Fitting an antibody to a STAS domain

The surface to be covered lies on a STAS domain-containing protein from Rhodobacterales. It is mostly helical, with adjoining loops, and mixes nonpolar, polar and charged side chains. The binder is an antibody Fv.

Target: MTEPLVLQPKLDLPAAAPLAEALRGRLDGDVVLDGSQVTQIGALCLQVLLSAATSLRSKGHAMSLTNLSDKVVEQLAQMGFSPETLAEGRG

Starting Fv: VH: EVQLVQSGAEVKKPGESLKISCKGSGYSFAFSAVGWVRQMPGKGLEWMGDILPLLEYITYSEKFKVQVTISADKSISTAYLQWSSLKASDTAMYYCARFFKGYAFSGYYGLDYWGQGTLVTVSS VL: DIVMTQTPLSLSVTPGQPASISCRSSQSLLDSDGDNRLHWYLQKPGQSPQLLIYKASNRYSGVPDRFSGSGSGTDFTLKISRVEAEDVGVYYCSQDLSGIITFGQGTKVEIK

The two are predicted to dock like this:
Amino acid sequence: MTEPLVLQPKLDLPAAAPLAEALRGRLDGDVVLDGSQVTQIGALCLQVLLSAATSLRSKGHAMSLTNLSDKVVEQLAQMGFSPETLAEGRG
Amino acid sequence: EVQLVQSGAEVKKPGESLKISCKGSGYSFAFSAVGWVRQMPGKGLEWMGDILPLLEYITYSEKFKVQVTISADKSISTAYLQWSSLKASDTAMYYCARFFKGYAFSGYYGLDYWGQGTLVTVSS
Amino acid sequence: DIVMTQTPLSLSVTPGQPASISCRSSQSLLDSDGDNRLHWYLQKPGQSPQLLIYKASNRYSGVPDRFSGSGSGTDFTLKISRVEAEDVGVYYCSQDLSGIITFGQGTKVEIK
């Protein structure tokens, strides 16, 4: 029942508002994020994703972040996150 | 310092509309959920619903879902609770409160900062 | 909805003596991380509620160490090791396990 939200390639500072908009209305259940096109994740977009994950978890729902490239996983690690900890709303 | 400041007391008649406000300061307002809690005279606490302003993610108690509207304007760090048509049974104290995220960020840990309350009196 | 039941509903305590308040939930409050999603609040006369204990046993910042919480699953206890005049008010437990929040009926604590 959960249709993936395909994330845009550059999740940089200008992308934070569009990312928040894309998440609106999709938080009523489990959320699957498809990161296959992502090339970078900036700090503000990371905060948007963390806020969504925290709220979903507090309401008994899960967020999953899938298909990230190894390059992007390394970017997250440098910021203190893994795809799992980000998806769980852990910082 | 973190503060939640609510709009002042209201005296209304049945059938009138009302929108009360809760302004947050001292923290990143958009990134923390804000809840609304009712306390009828001499009674306990009832959660009405909450909103994450960043995403406009709203959860309502089933009891209140059709009775009130919860909204926020993150540009002025303000959450709202709104009635389209008040009833005498809406007479109560209304609190806003911020959800506590803690250091581990493993979900919310209750409501750590509360507004001073808004007394709404509805009588003919 | 998860029903929260507090006992007693009223306590009259001699200053300096301990107090104990029980909270029972209609189902387990243990989440998938192993945390009990049970919180305690105090509402002093004429004031807004304040958070005392979160996740069953963790004192919120600034709360005196005479307050302690314990319990797991469905049975929880708030203890005040030595009641002071400033501790007067109504104590509420609450749960937020699935994001639907419910409160106990409240326990009024008075000084005898």

Every structure and every effect on binding described here is computed, not measured. Residues are numbered sequentially along each chain, without an antibody numbering scheme. Each candidate is built from and compared with the working design, the best so far.

Problem: What do heavy-chain L55T and light-chain G99R do to the starting Fv?

Solution: Predicted affinity decreases. Neither the start nor this candidate docks reliably, so contacts cannot explain the difference.

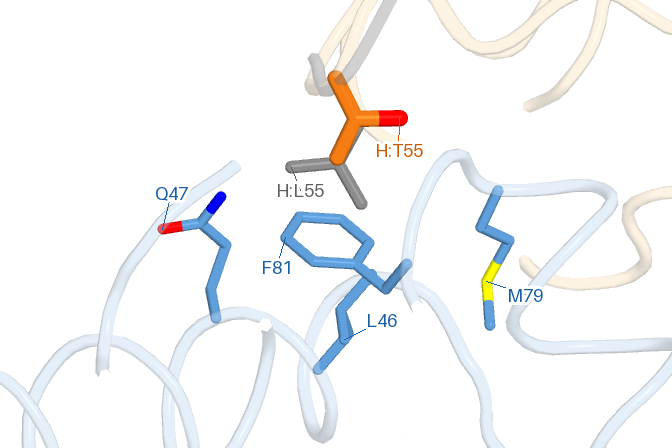
Heavy-chain L55T near target Q47 and M79, with the old binder overlaid on the new pose, the old side chain gray, the new orange and target residues blue. Each close-up shows one of several predicted models, with close polar atoms joined by dashes; the description keeps to bonds found in a majority of the models.

Problem: How do heavy-chain Y57F and Y108N fare with light-chain S98R?

Solution: They are computed to be unfavorable. The heavy chain gives up a hydroxyl and an aromatic ring, but its placement remains too uncertain to interpret.

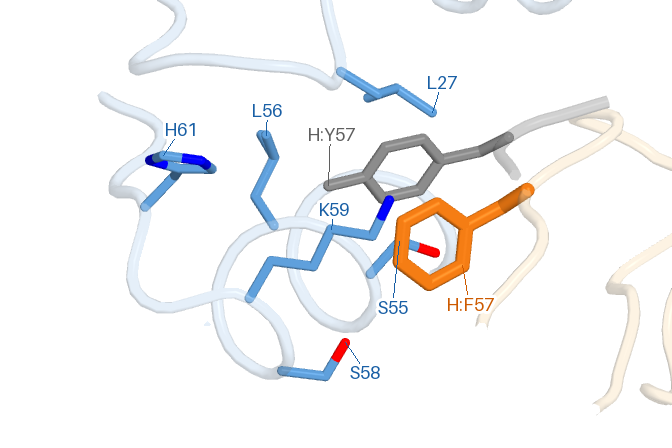
Heavy-chain Y57F near target L27, S55 and K59.

Problem: What follows from heavy-chain F31W and T59V with light-chain D33I?

Solution: A predicted loss. A larger ring and more nonpolar side chains bring no dependable binding geometry.

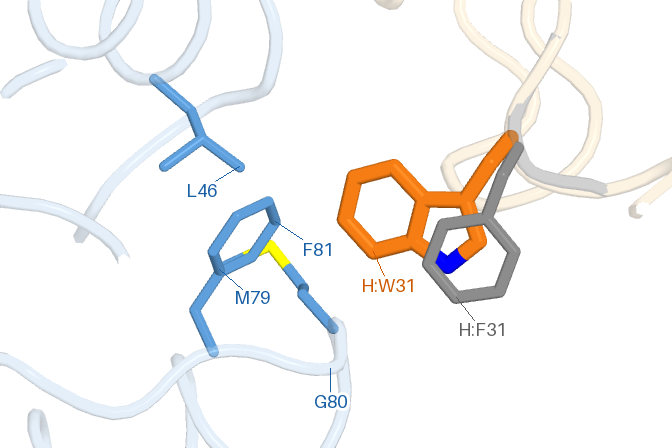
Heavy-chain F31W near target L46, M79 and F81, with the old binder overlaid on the new pose.

Problem: What about heavy-chain L55V, T59D and Y108L?

Solution: Predicted affinity decreases, again without trustworthy contacts to examine. The start remains the working design.

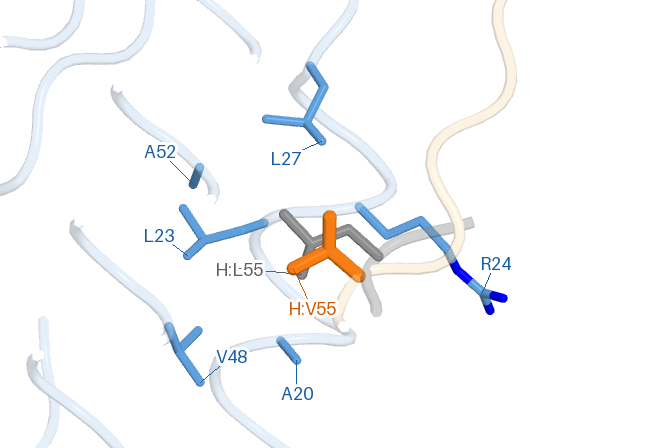
Heavy-chain L55V near target L23, L27 and A52.

Problem: How do heavy-chain Y103E and G107V perform with light-chain S98N?

Solution: They give a large predicted gain and are kept. The Fv now takes a defined position. Heavy-chain V107 rests against target R57 and S58, heavy-chain E103 grazes target G91, and light-chain N98 meets target G60. Valine offers packing surface that glycine lacks and may steady the loop, though its contribution is not isolated.

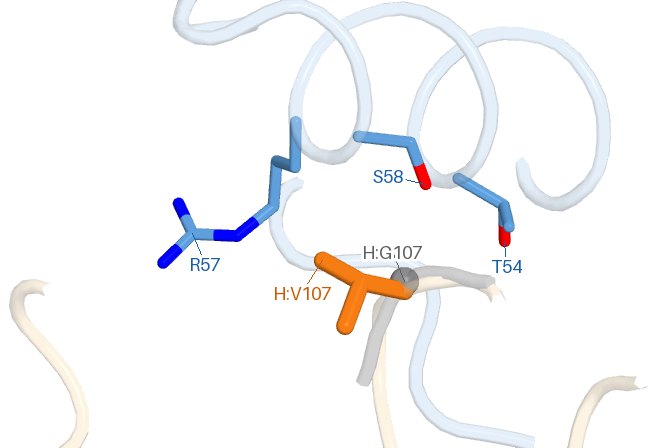
Heavy-chain G107V near target T54, R57 and S58.

Problem: What happens with heavy-chain S28T, S106G and V107G?

Solution: Predicted affinity decreases sharply. Heavy-chain S106 had leaned on target R90, and heavy-chain V107 on target R57 and S58, whereas the glycines only skim the surface. Lost packing and a looser loop are plausible causes. Heavy-chain position 28 makes no lasting contact either way.

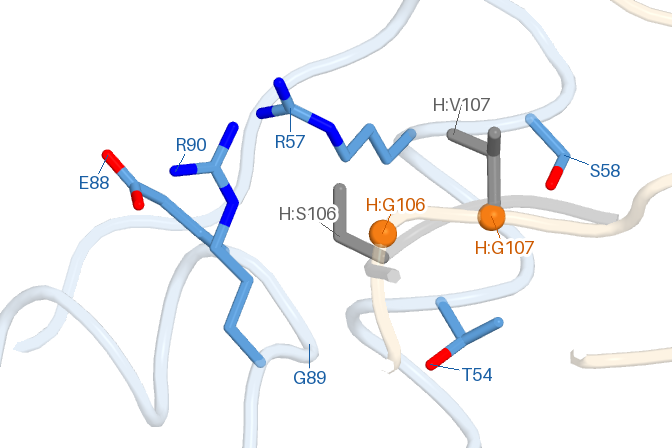
Heavy-chain S106G and V107G near target R57, S58 and R90.

Problem: What comes of heavy-chain L52D and V107G with light-chain I100V?

Solution: The set is computed to be favorable and carries forward. Local contacts do not explain this: heavy-chain D52 loosens against target S51, heavy-chain G107 gives up valine's packing, and light-chain position 100 has no stable contact. The benefit may lie nearby, where heavy-chain L54 reaches target Q47, and heavy-chain L55 gains packing with target S51 and a backbone hydrogen bond to target R24. However, heavy-chain L54 loses its own bond to that arginine, and heavy-chain D50 its salt bridge to target K59.

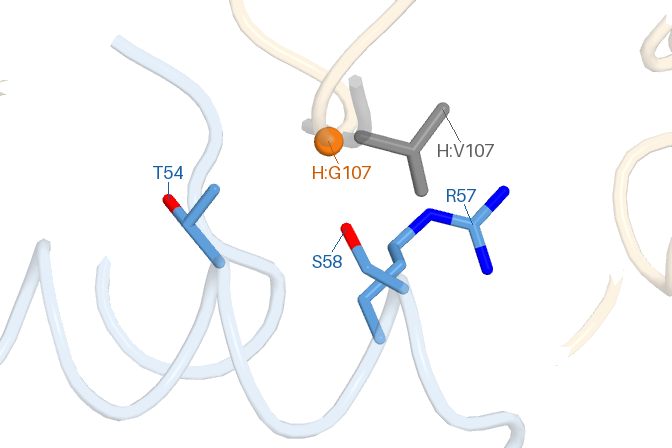
Heavy-chain V107G near target T54, R57 and S58.

Problem: How does the design respond to heavy-chain D52L, F99A and F105P?

Solution: With a large predicted loss. Heavy-chain L52 regains packing with target S51, but heavy-chain P105 only brushes target R90, where phenylalanine had rested. The contacts just gained by heavy-chain L54 and L55 disappear. Heavy-chain F99 had no regular target contact, though it may have supported the loop internally.

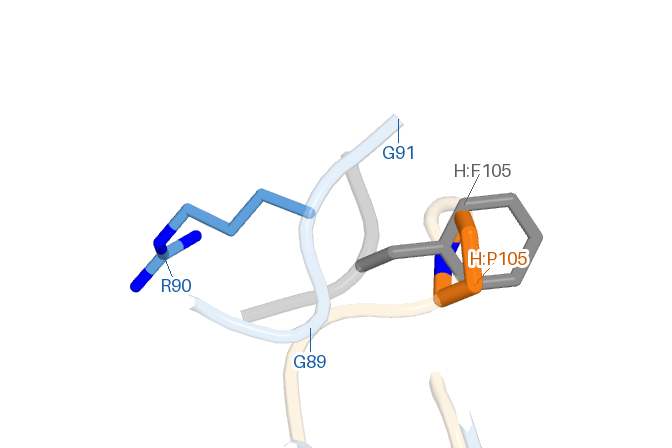
Heavy-chain F105P near target G89, R90 and G91.

Problem: What is the effect of heavy-chain L55W and E56D?

Solution: The pair is computed to be strongly unfavorable, and docking becomes uncertain. Heavy-chain L55 had nestled among target A20, S51 and A52, while heavy-chain E56 formed a salt bridge with target R24. Tryptophan may be too bulky there, or aspartate too short.

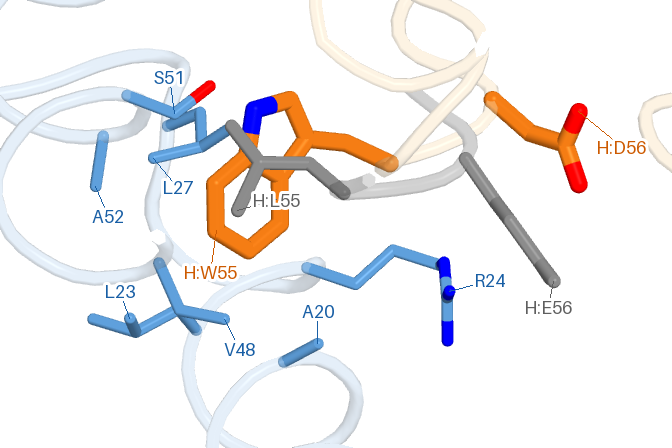
Heavy-chain L55W and E56D near target A20, R24 and A52.

Problem: What if heavy-chain E56R accompanies light-chain D33R and G99S?

Solution: Predicted affinity decreases greatly, leaving no reliable arrangement. Heavy-chain E56 had paired with target R24, and light-chain D33 with target R57, so the charge reversals probably turn attraction into repulsion. Light-chain G99 had shared a backbone hydrogen bond with target S58.

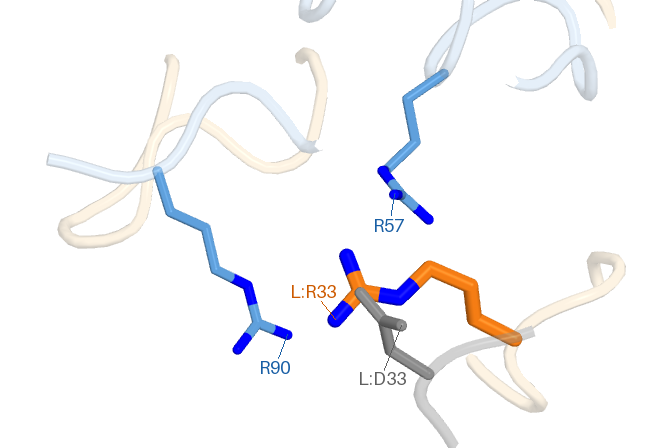
Light-chain D33R near target R57 and R90.

Problem: Where do heavy-chain L55V, Y57R and F105P lead?

Solution: To a steep predicted loss and an unsettled complex. Heavy-chain Y57 had lain against target R24, L27 and K59, a positive neighborhood likely to resist arginine. The other substitutions shrink side chains that had packed around target A52 and R90.

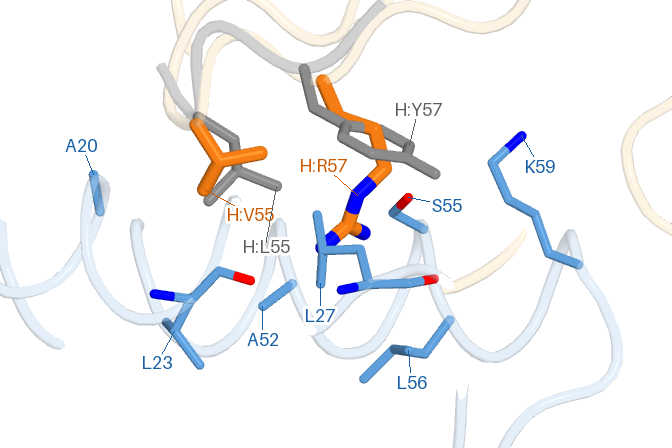
Heavy-chain L55V and Y57R near target L27, A52 and K59, overlaid on the earlier pose.

Problem: How does heavy-chain F31L fare with light-chain R37Y and G99K?

Solution: The candidate is computed to be highly unfavorable and cannot be placed with confidence. Previously, heavy-chain F31 sat against target Q47, light-chain R37 grazed target S58, and light-chain G99 bonded to that serine's backbone. Lysine might distort a backbone shape that glycine permits, but the causes cannot be separated.

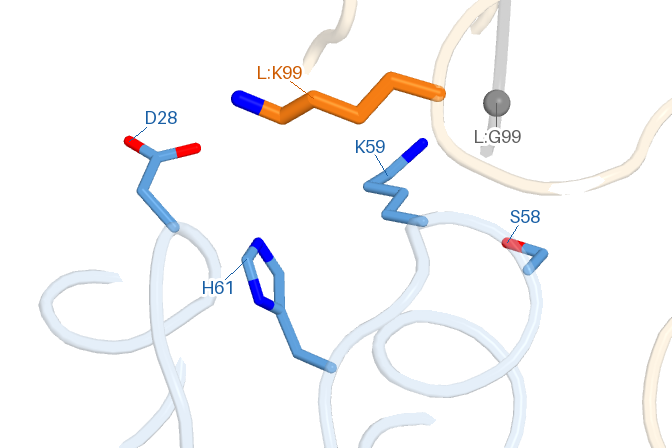
Light-chain G99K near target D28, S58 and K59.

Problem: What do heavy-chain L54F and G107V produce?

Solution: A predicted gain, and both enter the working design. Where leucine met target Q47 and V48, heavy-chain F54 spans target A16, A20, L44 and V48, a nonpolar patch that plausibly suits a broad ring. Heavy-chain V107 again lies against target R57 and S58. Heavy-chain D50 recovers its salt bridge to target K59, although heavy-chain F105 loses its packing with target R90.

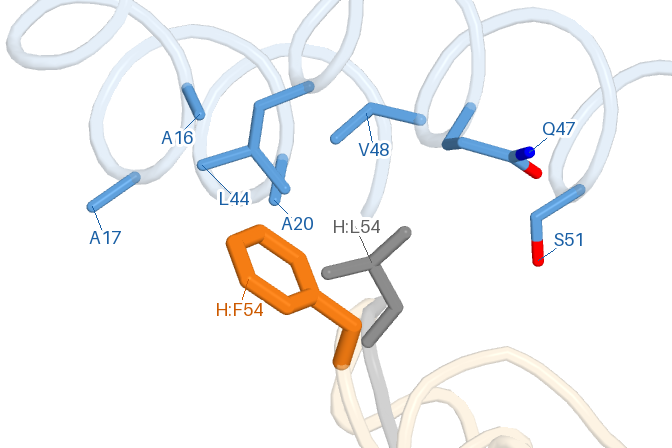
Heavy-chain L54F near target A16, A20, L44 and V48.

Problem: What results from heavy-chain D52L and E56K with light-chain G99S?

Solution: Predicted affinity decreases sharply, and the docking is no longer dependable. Leucine cannot make heavy-chain D52's hydrogen bond to target S55, lysine may repel target R24, and serine may disturb the backbone bond to target S58. This echoes the earlier candidate combining heavy-chain E56R with light-chain G99S.

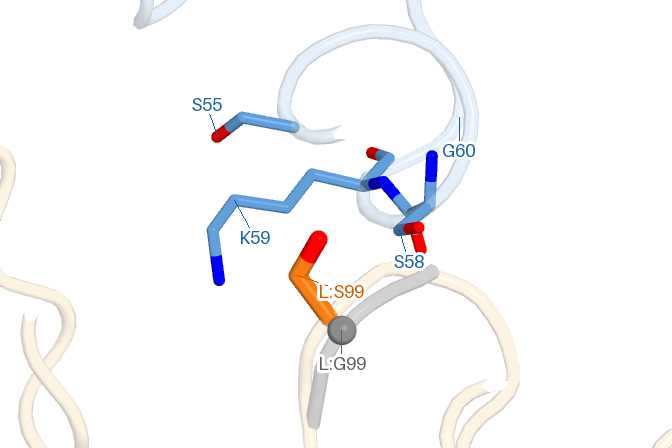
Light-chain G99S near target S58, K59 and G60, overlaid on the earlier pose.

Problem: How do heavy-chain F54L and K101L perform with light-chain N98L?

Solution: They are computed to be unfavorable. Heavy-chain L54 retreats to target Q47 and V48. Heavy-chain L101 loses lysine's hydrogen bond to the target G89 backbone and scarcely reaches target T54. Either could matter, while light-chain position 98 keeps the same faint contacts.

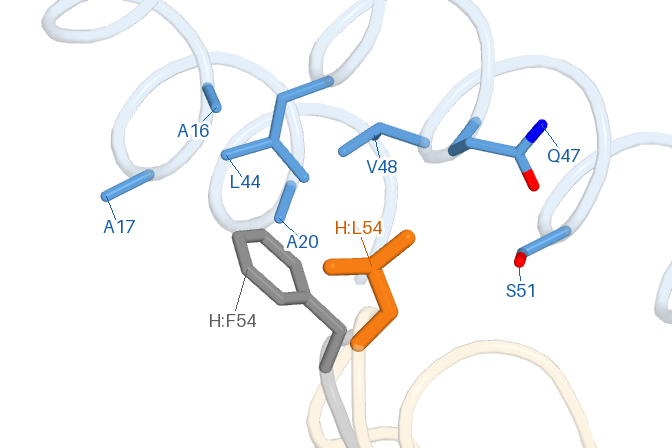
Heavy-chain F54L near target A16, A20, Q47 and V48.

Problem: What happens with heavy-chain Y57L, E103N and S106H?

Solution: A large predicted loss, with no well-defined complex. Heavy-chain Y57 had hydrogen-bonded to target D28 and the target L27 backbone, which a leucine side chain cannot do. Heavy-chain S106 had bonded to target R57, where histidine may crowd. Heavy-chain E103 had held target G91 through its backbone, so that substitution's role is less clear.

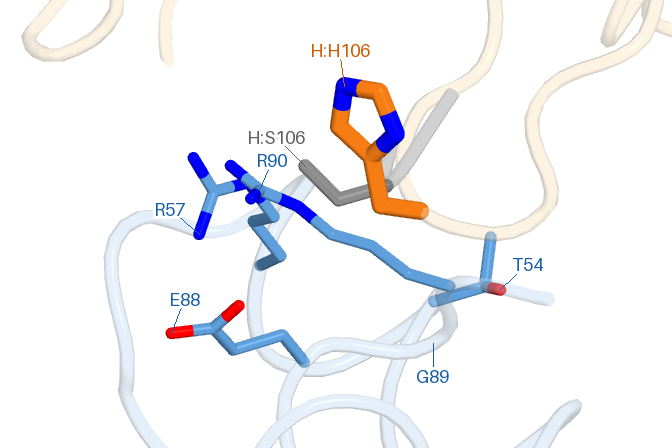
Heavy-chain S106H near target R57, E88 and R90.

Problem: What is the effect of heavy-chain D52L and A104G?

Solution: Predicted affinity increases, and both are retained. Heavy-chain L52 trades a hydrogen bond to target S55 for packing against target S51, while heavy-chain G104 preserves the backbone bond to target R90. Heavy-chain F31 and Y57 gain packing as heavy-chain F54 and L55 shed some. Neither substitution earns sole credit, but the earlier losses involving heavy-chain D52L may reflect its companions.

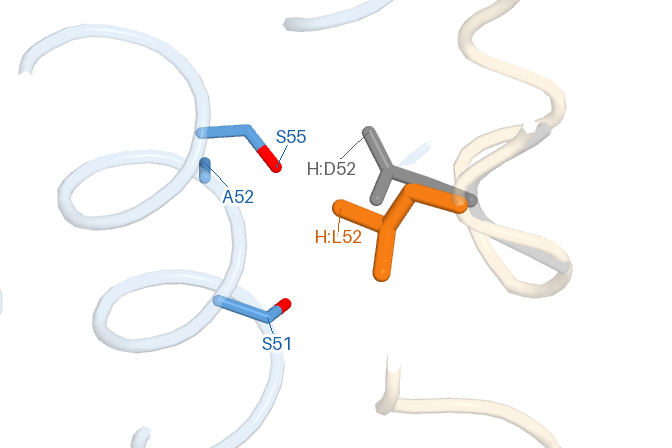
Heavy-chain D52L near target S51, A52 and S55.

Problem: What follows from heavy-chain K101S, S106T and V107Q?

Solution: They are computed to be strongly unfavorable. Heavy-chain S101, presumably too short, loses lysine's hydrogen bonds to target T54 and G89. Heavy-chain Q107 keeps packing with target R57 but not S58, and heavy-chain G104 releases target R90. New contacts, including a backbone bond from heavy-chain T106 to target G89, apparently do not compensate.

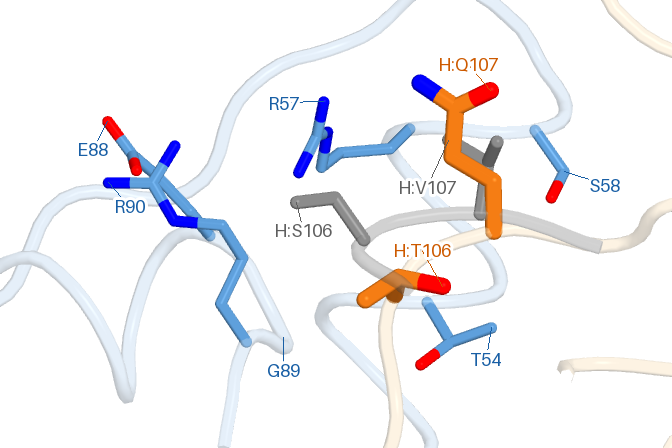
Heavy-chain S106T and V107Q near target R57, S58 and G89.

The best design overall, a large predicted gain over the start, carries heavy-chain L54F, Y103E, A104G and G107V with light-chain S98N and I100V. Its interface is modelled with confidence.

Final Fv: VH: EVQLVQSGAEVKKPGESLKISCKGSGYSFAFSAVGWVRQMPGKGLEWMGDILPFLEYITYSEKFKVQVTISADKSISTAYLQWSSLKASDTAMYYCARFFKGEGFSVYYGLDYWGQGTLVTVSS VL: DIVMTQTPLSLSVTPGQPASISCRSSQSLLDSDGDNRLHWYLQKPGQSPQLLIYKASNRYSGVPDRFSGSGSGTDFTLKISRVEAEDVGVYYCSQDLNGVITFGQGTKVEIK

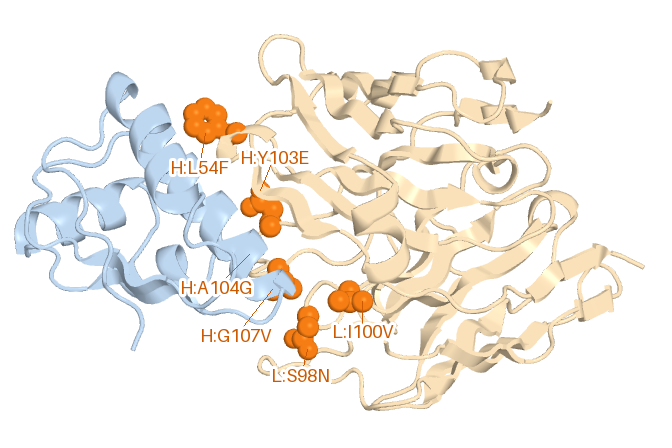
The final complex, with the target pale blue, the binder pale orange and side chains that differ from the start as orange spheres.

The predictions favor nonpolar cover for the target's helices: heavy-chain F54 over target A16, A17, A20 and V48, heavy-chain F31 beside target L44 and Q47, and heavy-chain L55 against target L23, L27 and A52. Heavy-chain Y57 adds both packing and a hydrogen bond at target L27. Heavy-chain L52 and V107 supply further packing, although aspartate and glycine, respectively, also appear there in a favorable candidate.

Around this center, the predictions favor acids facing the target's basic residues: heavy-chain E56 at target R24, heavy-chain D50 at target K59, and light-chain D33 at target R57. They also favor a long hydrogen-bond donor, heavy-chain K101, reaching target T54 and G89, and glycine at heavy-chain 104 and light-chain 99, where the backbone makes the bond. They argue against reversing the charge of heavy-chain E56 or light-chain D33, resizing heavy-chain L55, shortening heavy-chain K101, or putting proline at heavy-chain 105. Because substitutions always come in groups here, each single-position preference remains an inference.